Interviewer: Let's begin with the sequences. The target is the topoisomerase C-terminal repeat-containing protein from Trichlorobacter lovleyi, possibly just one domain of it: MSLKCPCCKEGQIEVREKNFFCENYVPEGGTEECNFILWRSDLEKFGRAKLTEEEAIKLIRGEQIELKGLKSKAGNKFDCRGELAEMVGLDEKKRWQVKFVFETERRVLGE
The starting binder is a nanobody, numbered straight along the chain: QVQLQESGGGLVQSGGSLRLSCAASRNISSFINIGWYRQAPGNQRELVASINRRGRTKYVDSVKGRFTISRDIAENTVYLQMNSLNPEDTAVYYCKGVFDENDILRAYWGKGTQVTVSS

In silico complex, binder last:
């Protein structure tokens, strides 16, 4: 499968047992180096099964996936959609993760 | 542990050539990617050239056509052939490899080799 990296736009994505990563990935690299890695276990802290290859391919292509039966920190179940995004963690490091998209999010109407 | 050792640096006249070597303590075919970086005094370390596990290469624009990265799996060594050198290429050159250690991707650096290009 030839799938292009969403970070550097040039590298092919490698499919591994535990993750999907760009062939140009450099851990803890500078801003000019690719940081794309997506863990199959990204959503396990929300009680969700590991990402499948099909789900990861959709996410990497910029598509949304259905996420059902997630659990919040308070233990409440919820559903949403997921999309791939580069997010800034509490340690101020950027990581690619599944970002939740809720049905009630407002759209910016065309003006 | 992965160890990388650079060699081949030195003093060379402008327009000259050098070949850098990076010897690895682990099989270089198992690295995700391996590359050359350089750091001139007062500057940040920057990528020069890299080669990934599939043999695909990447070069920073300032060295395209002058530098060639290659590898020799049998000798467990990655090379950087540097032609048409100019004083702006003066820097310490470092080898960096990204290695998969049981699903953890880690970067390893060599200690560097000095390249000095006189005008």
């Amino acid at each position: 499968m030839s799938l292009k990296c969403p970070c550097c736009k040039e590298g092919q994505i490698e499919v591994r047992e535990k993750n999907f990563f760009c062939e140009n990935y450099v851990p803890e690299g500078g801003t000019e180096e690719c940081n794309f890695i997506l863990w199959r276990s990204d959503l396990e802290k929300f009680g969700r099964a590991k990402l499948t290859e099909e789900e990861a391919i959709k996410l990497i292509r910029g598509e949304q996936i259905e996420l059902k039966g997630l659990k919040s920190k308070a233990g409440n179940k919820f559903d949403c959609r997921g999309e791939l995004a580069e997010m800034v963690g509490l340690d101020e490091k950027k990581r690619w993760q599944v970002k939740f998209v809720f049905e009630t999010e407002r759209r910016v109407l065309g003006e | 542990q992965v160890q990388l050792q650079e060699s081949g640096g030195g003093l060379v006249q402008s327009g000259g050539s050098l070949r850098l070597s990076c010897a690895a303590s682990r099989n270089i075919s198992s690295f995700i990617n391996i590359g050359w970086y350089r750091q001139a005094p007062g500057n940040q370390r920057e990528l020069v050239a890299s080669i990934n596990r599939r043999g695909r290469t990447k070069y920073v624009d300032s060295v395209k056509g002058r530098f060639t990265i290659s590898r020799d799996i049998a000798e467990n060594t990655v090379y950087l052939q540097m032609n048409s050198l100019n004083p702006e290429d003066t820097a310490v050159y470092y080898c960096k490899g990204v290695f998969d250690e049981n699903d953890i991707l880690r970067a390893y650096w060599g200690k560097g080799t000095q390249v000095t290009v006189s005008s």

Interviewer: What does the site on the target look like?

Designer: It has a greasy centre with a charged rim. Strands supply Phe21, Ile37 and Trp39, and nearby loops add Tyr25, Val26 and Pro27. Around them sit acidic residues, among them Glu10, Glu14, Glu23, Glu32 and Glu33, and two basic ones, Arg16 and Lys18. Everything we discuss, structures and effects alike, is computed: each effect rests on an interface score from a structure prediction model, not on a measurement. The starting design has no reliable predicted placement on the target, so its contacts can't be read.

Interviewer: The first design has three mutations: asparagine 33 to threonine in the first binding loop (CDR1), and asparagine 52 to glutamine and arginine 56 to phenylalanine in the second (CDR2). Does the binder become less sticky toward the target?

Designer: Yes, less sticky, by the prediction. The starting design stays the incumbent. None of the three positions has a trustworthy contact before or after, so the contacts don't explain the drop, and no single mutation can be blamed.

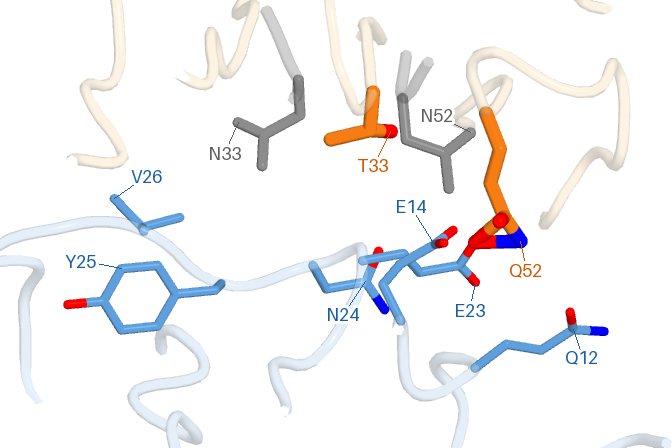
Asparagine 33 to threonine and asparagine 52 to glutamine, with the old side chains in gray, the new ones in orange, and target residues including Glu23, Asn24 and Tyr25 in blue. The close-ups each come from a single predicted structure, whose polar contacts are dashed; only those that persist from model to model count as bonds in the text.

Interviewer: Take arginine 106 to lysine, in the third loop, CDR3. Is it deleterious to binding?

Designer: No, it is predicted to be neutral, and the incumbent stays. The new lysine only grazes the target's Pro27. The mutation swaps one positive side chain for another, which probably changes little.

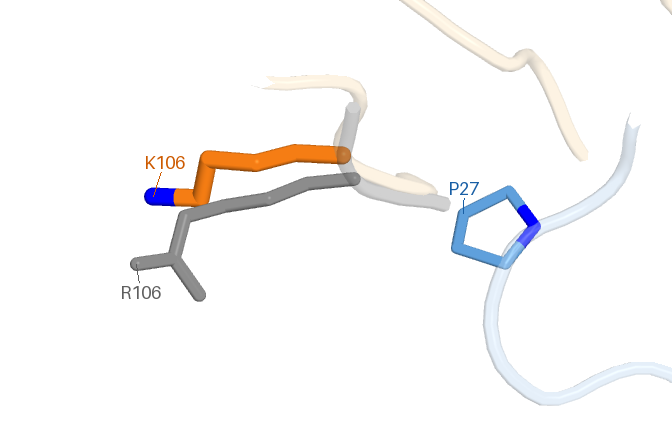
Arginine 106 to lysine, beside the target's Pro27.

Interviewer: Now arginine 53 to isoleucine and arginine 56 to asparagine in CDR2, together with aspartate 100 to arginine in CDR3. Is that a stronger or a weaker candidate?

Designer: Weaker, the model suggests, so the incumbent is unchanged. Again no contact at these positions can be trusted, before or after. The cause stays open, and the three mutations can't be separated.

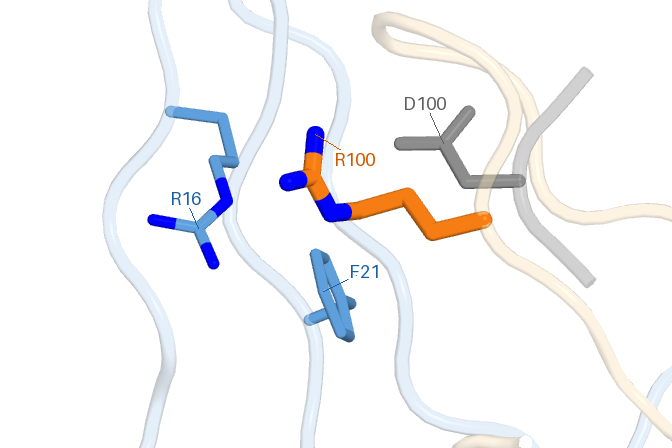
Aspartate 100 to arginine, shown with the target's Arg16 and Phe21.

Interviewer: Another triple: isoleucine 32 to leucine in CDR1, arginine 53 to lysine in CDR2 and aspartate 100 to valine in CDR3. Would you expect it to raise or lower binding?

Designer: Raise it, by the prediction, and this design becomes the incumbent with all three mutations carried forward. Contacts can now be read: the binder's Leu32 and Val100 both pack against the target's Phe21, while Lys53 has no steady contact. At position 100, a nonpolar side chain probably suits that aromatic ring better than a charged aspartate. The gain still belongs to the trio.

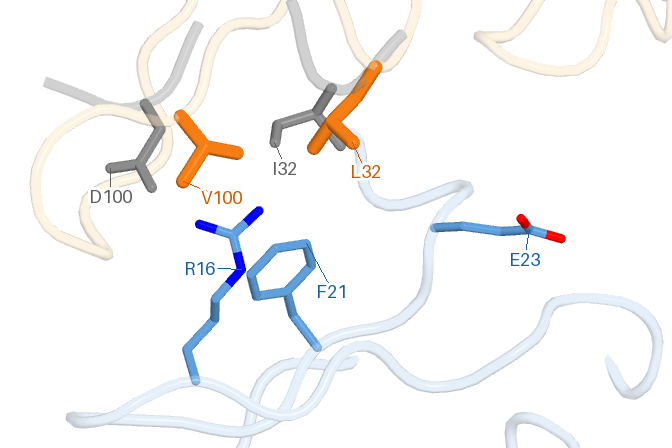
Isoleucine 32 to leucine and aspartate 100 to valine, near the target's Arg16, Phe21 and Glu23.

Interviewer: On that incumbent, aspartate 103 to threonine in CDR3. Does this variant bind weaker or stronger?

Designer: Much weaker, according to the prediction, so the incumbent holds. Asp103 is busy: it forms a salt bridge with the target's Arg16, packs against Arg16 and Lys18, and its side chain hydrogen-bonds to the backbone of Glu17 and Lys18. Its own backbone also bonds to Asn19. With threonine, no reliable contact remains. Threonine has no charge to offer Arg16, which is a likely part of the loss. The mutation is alone here, so the drop is its own.

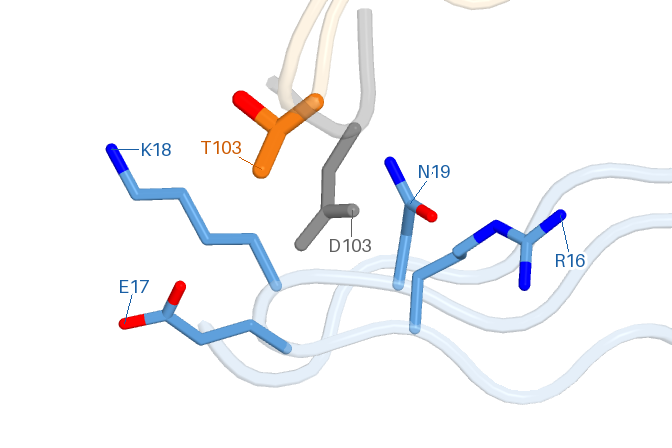
Aspartate 103 to threonine, facing the target's Arg16, Glu17, Lys18 and Asn19.

Interviewer: And its neighbour, asparagine 102 to aspartate? Does the binder hold the target less or more avidly?

Designer: About equally avidly, in the model's estimate, and the incumbent stays. Asn102 just brushes the target's Lys18, and so does the aspartate. The added negative charge doesn't settle into a firm contact, which fits the flat result.

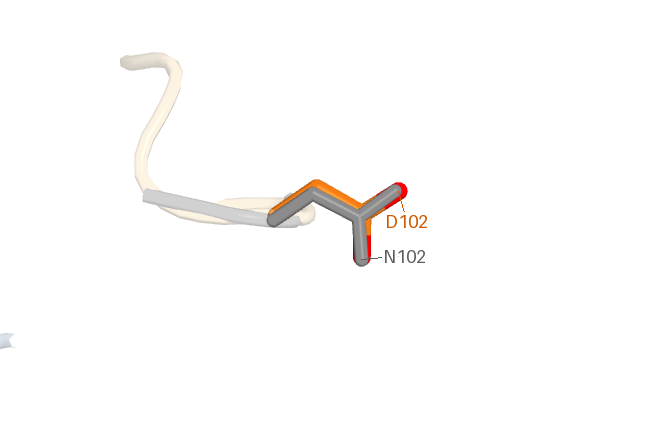
Asparagine 102 to aspartate, with no target residue close enough to be drawn.

Interviewer: Then asparagine 33 to arginine in CDR1 with aspartate 103 to glutamine in CDR3. Is the binder less sticky for it?

Designer: Yes, far less sticky, the prediction says, and the incumbent is kept. Asn33 only touches the target's Val26 lightly at this stage, whereas Asp103 has the whole network around Arg16 and Lys18. Neither replacement has a dependable contact. Glutamine is polar but uncharged, so it can't replace the salt bridge. That probably matters, though arginine 33 may contribute too.

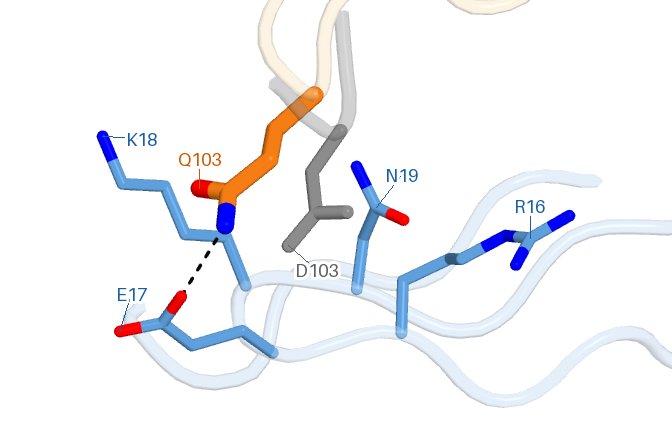
Aspartate 103 to glutamine, with the target's Arg16, Glu17, Lys18 and Asn19.

Interviewer: Leucine 105 to proline, also in CDR3. Is that deleterious?

Designer: No, it is predicted to be strongly advantageous, and proline 105 joins the incumbent. Leu105 packs on the target's Phe21 and Tyr25. Pro105 keeps both and adds Ile37. Elsewhere, the binder's Lys96 gains a salt bridge with the target's Glu33, while Lys53 comes near Arg16, a like charge that is unlikely to help. A compact, nonpolar proline seems to fit this greasy patch well, and the improvement comes from this one mutation.

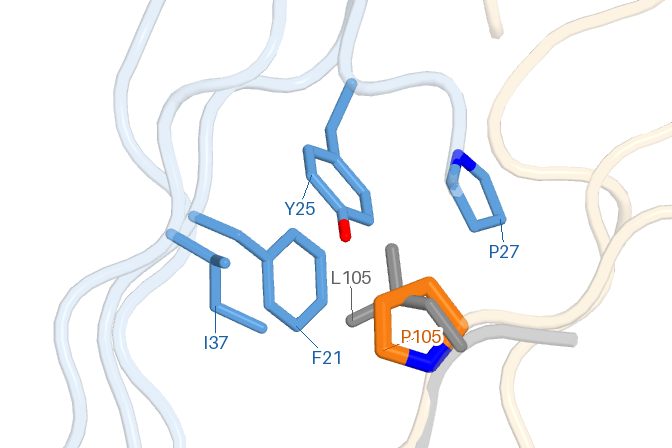
Leucine 105 to proline, against the target's Phe21, Tyr25, Pro27 and Ile37.

Interviewer: With proline 105 in place, three mutations together: asparagine 33 to tyrosine, lysine 58 to histidine in CDR2 and valine 100 to tyrosine. Stronger or weaker candidate?

Designer: Weaker, by the model's reckoning, so the incumbent stands. In it, Asn33 hydrogen-bonds through its side chain to the backbone of the target's Glu23 and Tyr25, and Lys58 does the same to Glu32. Tyr33 packs on Val26 instead, and His58 only skims Glu32. Tyr100 still packs on Phe21 and adds Arg16. Lys96 gains contacts with Val26 and Pro27 but gives up its salt bridge with Glu33. The lost polar contacts may outweigh the added packing, but the shares can't be divided.

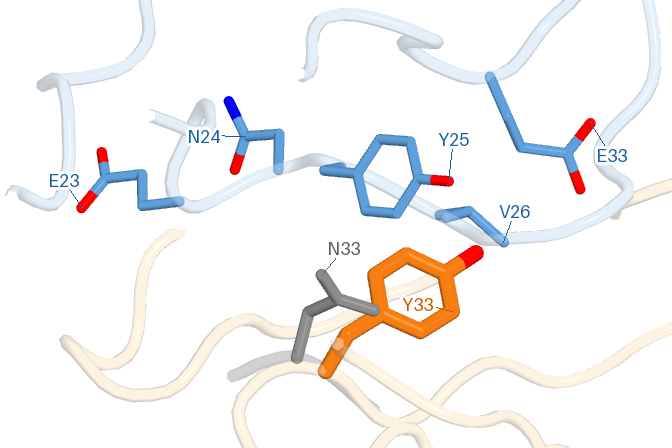
Asparagine 33 to tyrosine, among target residues including Glu23, Tyr25, Val26 and Glu33.

Interviewer: Proline 105 to histidine. Would you expect that to raise or lower binding?

Designer: Lower it, and by a lot, the prediction indicates. The incumbent stays. His105 still packs on the target's Phe21 and Tyr25, but it trades Ile37 for Pro27. Other contacts slip as well: Leu32 leaves Glu23, Asn33 loses its bond to the backbone of Tyr25, and Val100 comes off Phe21. Histidine is more polar than proline, so it is probably less at home beside Ile37.

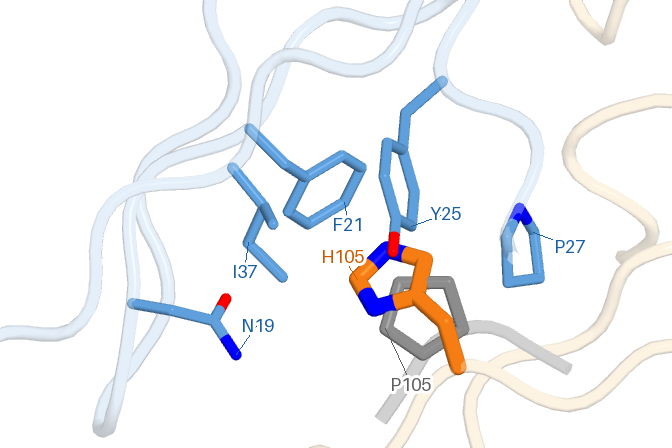
Proline 105 to histidine, with target residues including Phe21, Tyr25, Pro27 and Ile37.

Interviewer: What about asparagine 33 to methionine along with proline 105 back to leucine? Weaker or stronger than the incumbent?

Designer: Far weaker, as predicted, and nothing is carried forward. Met33 packs on the target's Val26 but can't make asparagine's side-chain hydrogen bonds to the backbone of Glu23 and Tyr25. Leu105 keeps Phe21 and Tyr25 and loses Ile37. The salt bridge between Lys96 and Glu33 goes too. The return to leucine probably costs a good deal, since the opposite change on its own is a large predicted gain, but methionine's share is unknown.

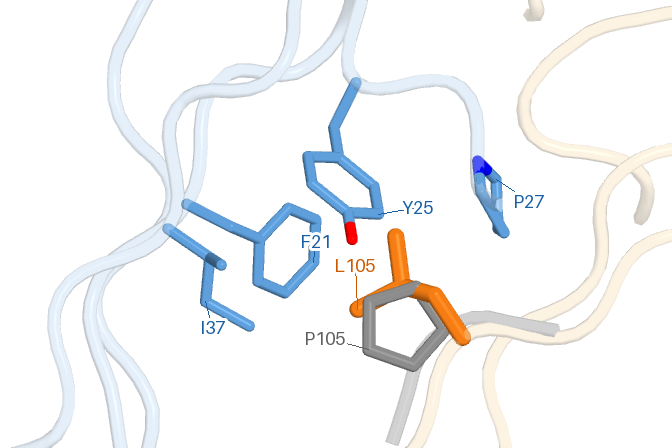
Proline 105 to leucine, with the target's Phe21, Tyr25, Pro27 and Ile37.

Interviewer: Isoleucine 34 to methionine in CDR1 and arginine 106 to threonine in CDR3. Does this variant bind less or more avidly?

Designer: More avidly, in the prediction, so both mutations enter the incumbent. The contacts don't say why. Position 34 has no steady contact with the target before or after, and position 106 grazes Pro27 either way. The credit stays shared.

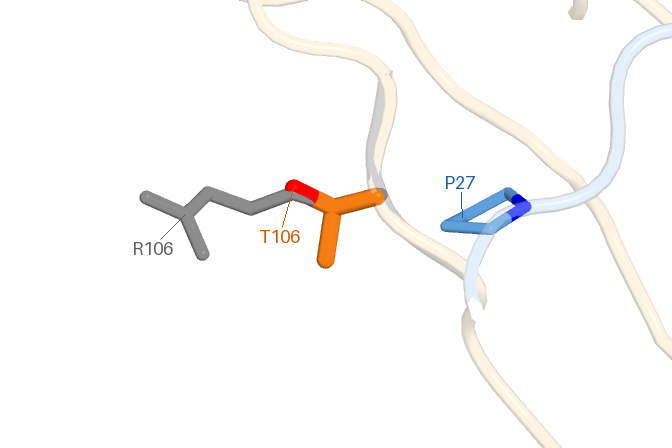
Arginine 106 to threonine, near the target's Pro27.

Interviewer: Asparagine 102 to aspartate again, now on this newer incumbent. Does the binder become less sticky?

Designer: No, it is predicted to be equally sticky, and the incumbent keeps its asparagine. This time Asp102 does form a salt bridge with the target's Lys18, where Asn102 only brushes it. Even so, no benefit appears. One possible reason is that a charge pair at an exposed rim adds little.

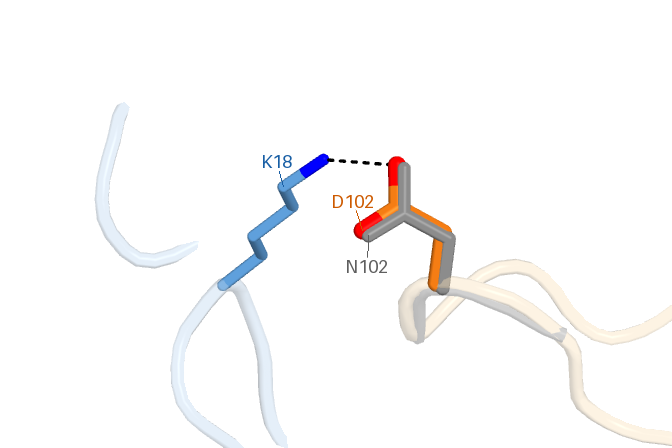
Asparagine 102 to aspartate on the newer incumbent, beside the target's Lys18.

Interviewer: Alanine 107 to glycine, near the end of CDR3. Is it deleterious?

Designer: No, the model calls it neutral, and the incumbent remains. Ala107 packs on the target's Pro27, and glycine, with no side chain, scarcely reaches it. Asn52 also stops packing on Glu23 and Lys96 loses its salt bridge with Glu33, while Leu47 starts to pack on Glu33. The small methyl group at 107 seems to be worth little.

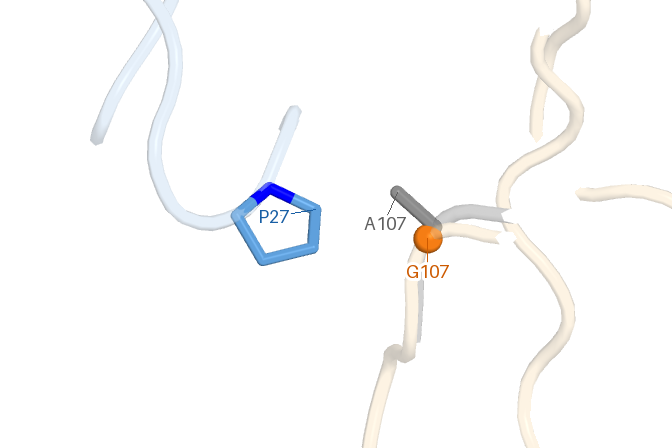
Alanine 107 to glycine, next to the target's Pro27.

Interviewer: Proline 105 to serine. Stronger or weaker candidate?

Designer: Much weaker, the prediction says, and the incumbent is unchanged. Ser105 packs on the target's Tyr25 and Pro27 but loses both Phe21 and Ile37. A small polar side chain likely covers this greasy patch poorly, and no other mutation shares the blame.

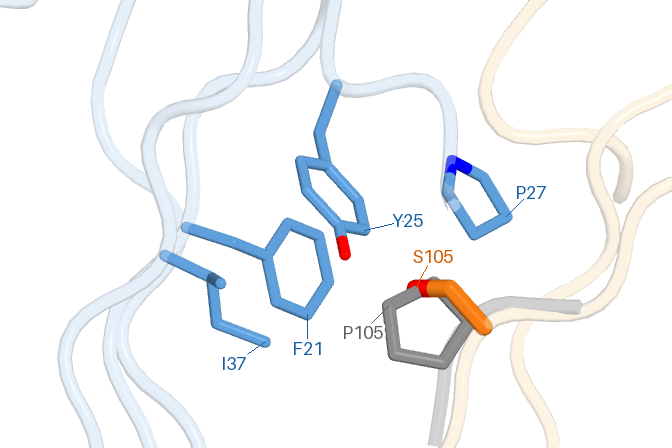
Proline 105 to serine, with the target's Phe21, Tyr25, Pro27 and Ile37.

Interviewer: Asparagine 52 to threonine in CDR2 with proline 105 to arginine. Raise or lower binding?

Designer: Lower it sharply, by the prediction, so the incumbent holds. Asn52 hydrogen-bonds to the target's Glu23 and Asn24 and packs on Glu23, and Pro105 has its three nonpolar and aromatic partners. Neither replacement shows a reliable contact. A charged arginine is probably a poor match for the patch around Phe21 and Ile37, but threonine 52 may add to the loss.

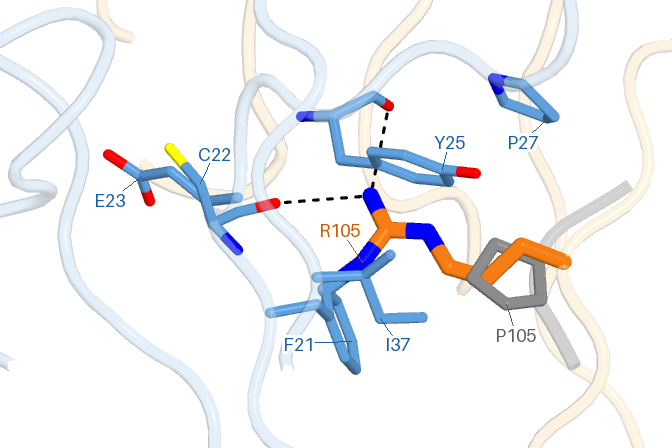
Proline 105 to arginine, with target residues including Phe21, Tyr25 and Ile37.

Interviewer: Arginine 54 to isoleucine in CDR2 and asparagine 102 to tryptophan in CDR3. Weaker or stronger than the incumbent?

Designer: Weaker, in the model's view, and the incumbent stays. Arg54 packs on the target's Gln12 and Glu23 and forms a salt bridge with Glu23. Isoleucine has no charge and merely brushes Glu23. Trp102 touches Lys18 as lightly as asparagine does. Arg56 picks up a hydrogen bond to the backbone of Glu10, which doesn't rescue the design. The lost salt bridge is a likely contributor, not a proven one.

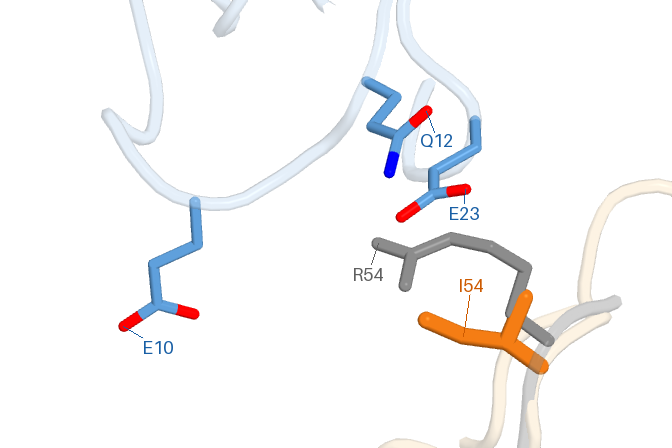
Arginine 54 to isoleucine, near the target's Glu10, Gln12 and Glu23.

Interviewer: Asparagine 33 to serine, on its own. Does it bind less or more avidly?

Designer: Less avidly, according to the prediction, so the incumbent keeps Asn33. That asparagine hydrogen-bonds to the backbone of the target's Glu23 and Tyr25 and packs on Asn24. Ser33 has no steady contact. Leu32 also comes off Glu14, and Asn52 loses its contacts with Glu23. Serine is polar too, but shorter, and it probably can't reach as well.

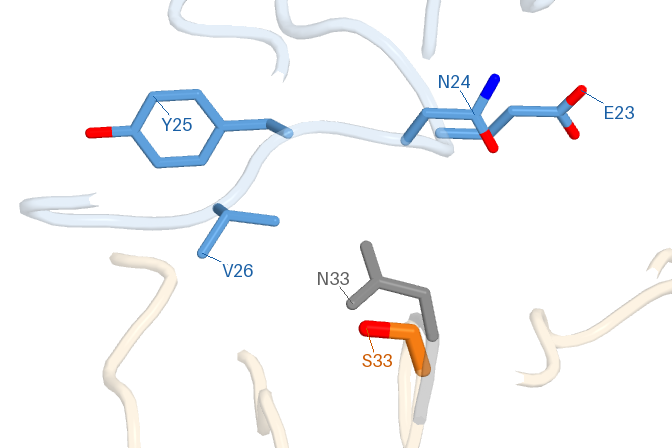
Asparagine 33 to serine, with the target's Glu23, Asn24, Tyr25 and Val26.

Interviewer: So which design is the overall best, and what does it carry?

Designer: It is the incumbent with leucine 32, methionine 34, lysine 53, valine 100, proline 105 and threonine 106. It is predicted to be far better than the start, and its modelled interface is confident. Whether it really binds is unknown.
The best design: QVQLQESGGGLVQSGGSLRLSCAASRNISSFLNMGWYRQAPGNQRELVASINKRGRTKYVDSVKGRFTISRDIAENTVYLQMNSLNPEDTAVYYCKGVFVENDIPTAYWGKGTQVTVSS

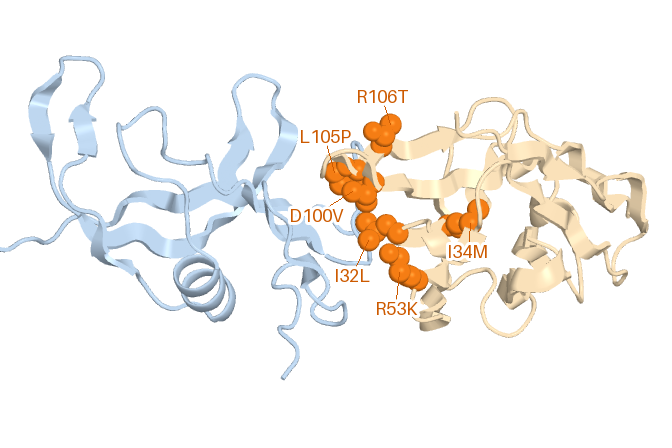
The whole modelled complex, with the target in pale blue, the binder in pale orange, and the side chains that differ from the start as orange spheres.

Interviewer: What does this target want from a binder?

Designer: The predictions favor a compact, nonpolar residue at the greasy centre, with well-placed polar and charged residues around it. Position 105 is the clearest case. Proline, touching the target's Phe21, Tyr25 and Ile37, is favored over leucine, histidine and serine, and arginine also does badly, though alongside another mutation. Being greasy isn't enough, since leucine falls short too, and every replacement loses the contact with Ile37.

Position 103 wants aspartate, for the target's Arg16 and the backbone beside it. Threonine alone is very costly, and glutamine fares no better in a pair. Position 33 wants asparagine, whose side chain reaches the backbone of Glu23 and Tyr25. Serine alone is worse, and the designs with threonine, arginine, tyrosine or methionine there all lose ground, though always with other mutations present.

Some lessons are more tentative. Leucine 32 and valine 100 suit Phe21, but they arrive together with lysine 53. Arginine 54 and asparagine 52 appear useful against Glu23, yet they are only tested in combinations. Positions 102, 106 and 107 look tolerant of small changes: a new salt bridge to Lys18 brings no predicted gain.

What to avoid, then, is polar or charged side chains at 105, loss of the negative charge at 103, and giving up asparagine 33 for extra packing. A new contact is not a benefit in itself; it matters what it replaces.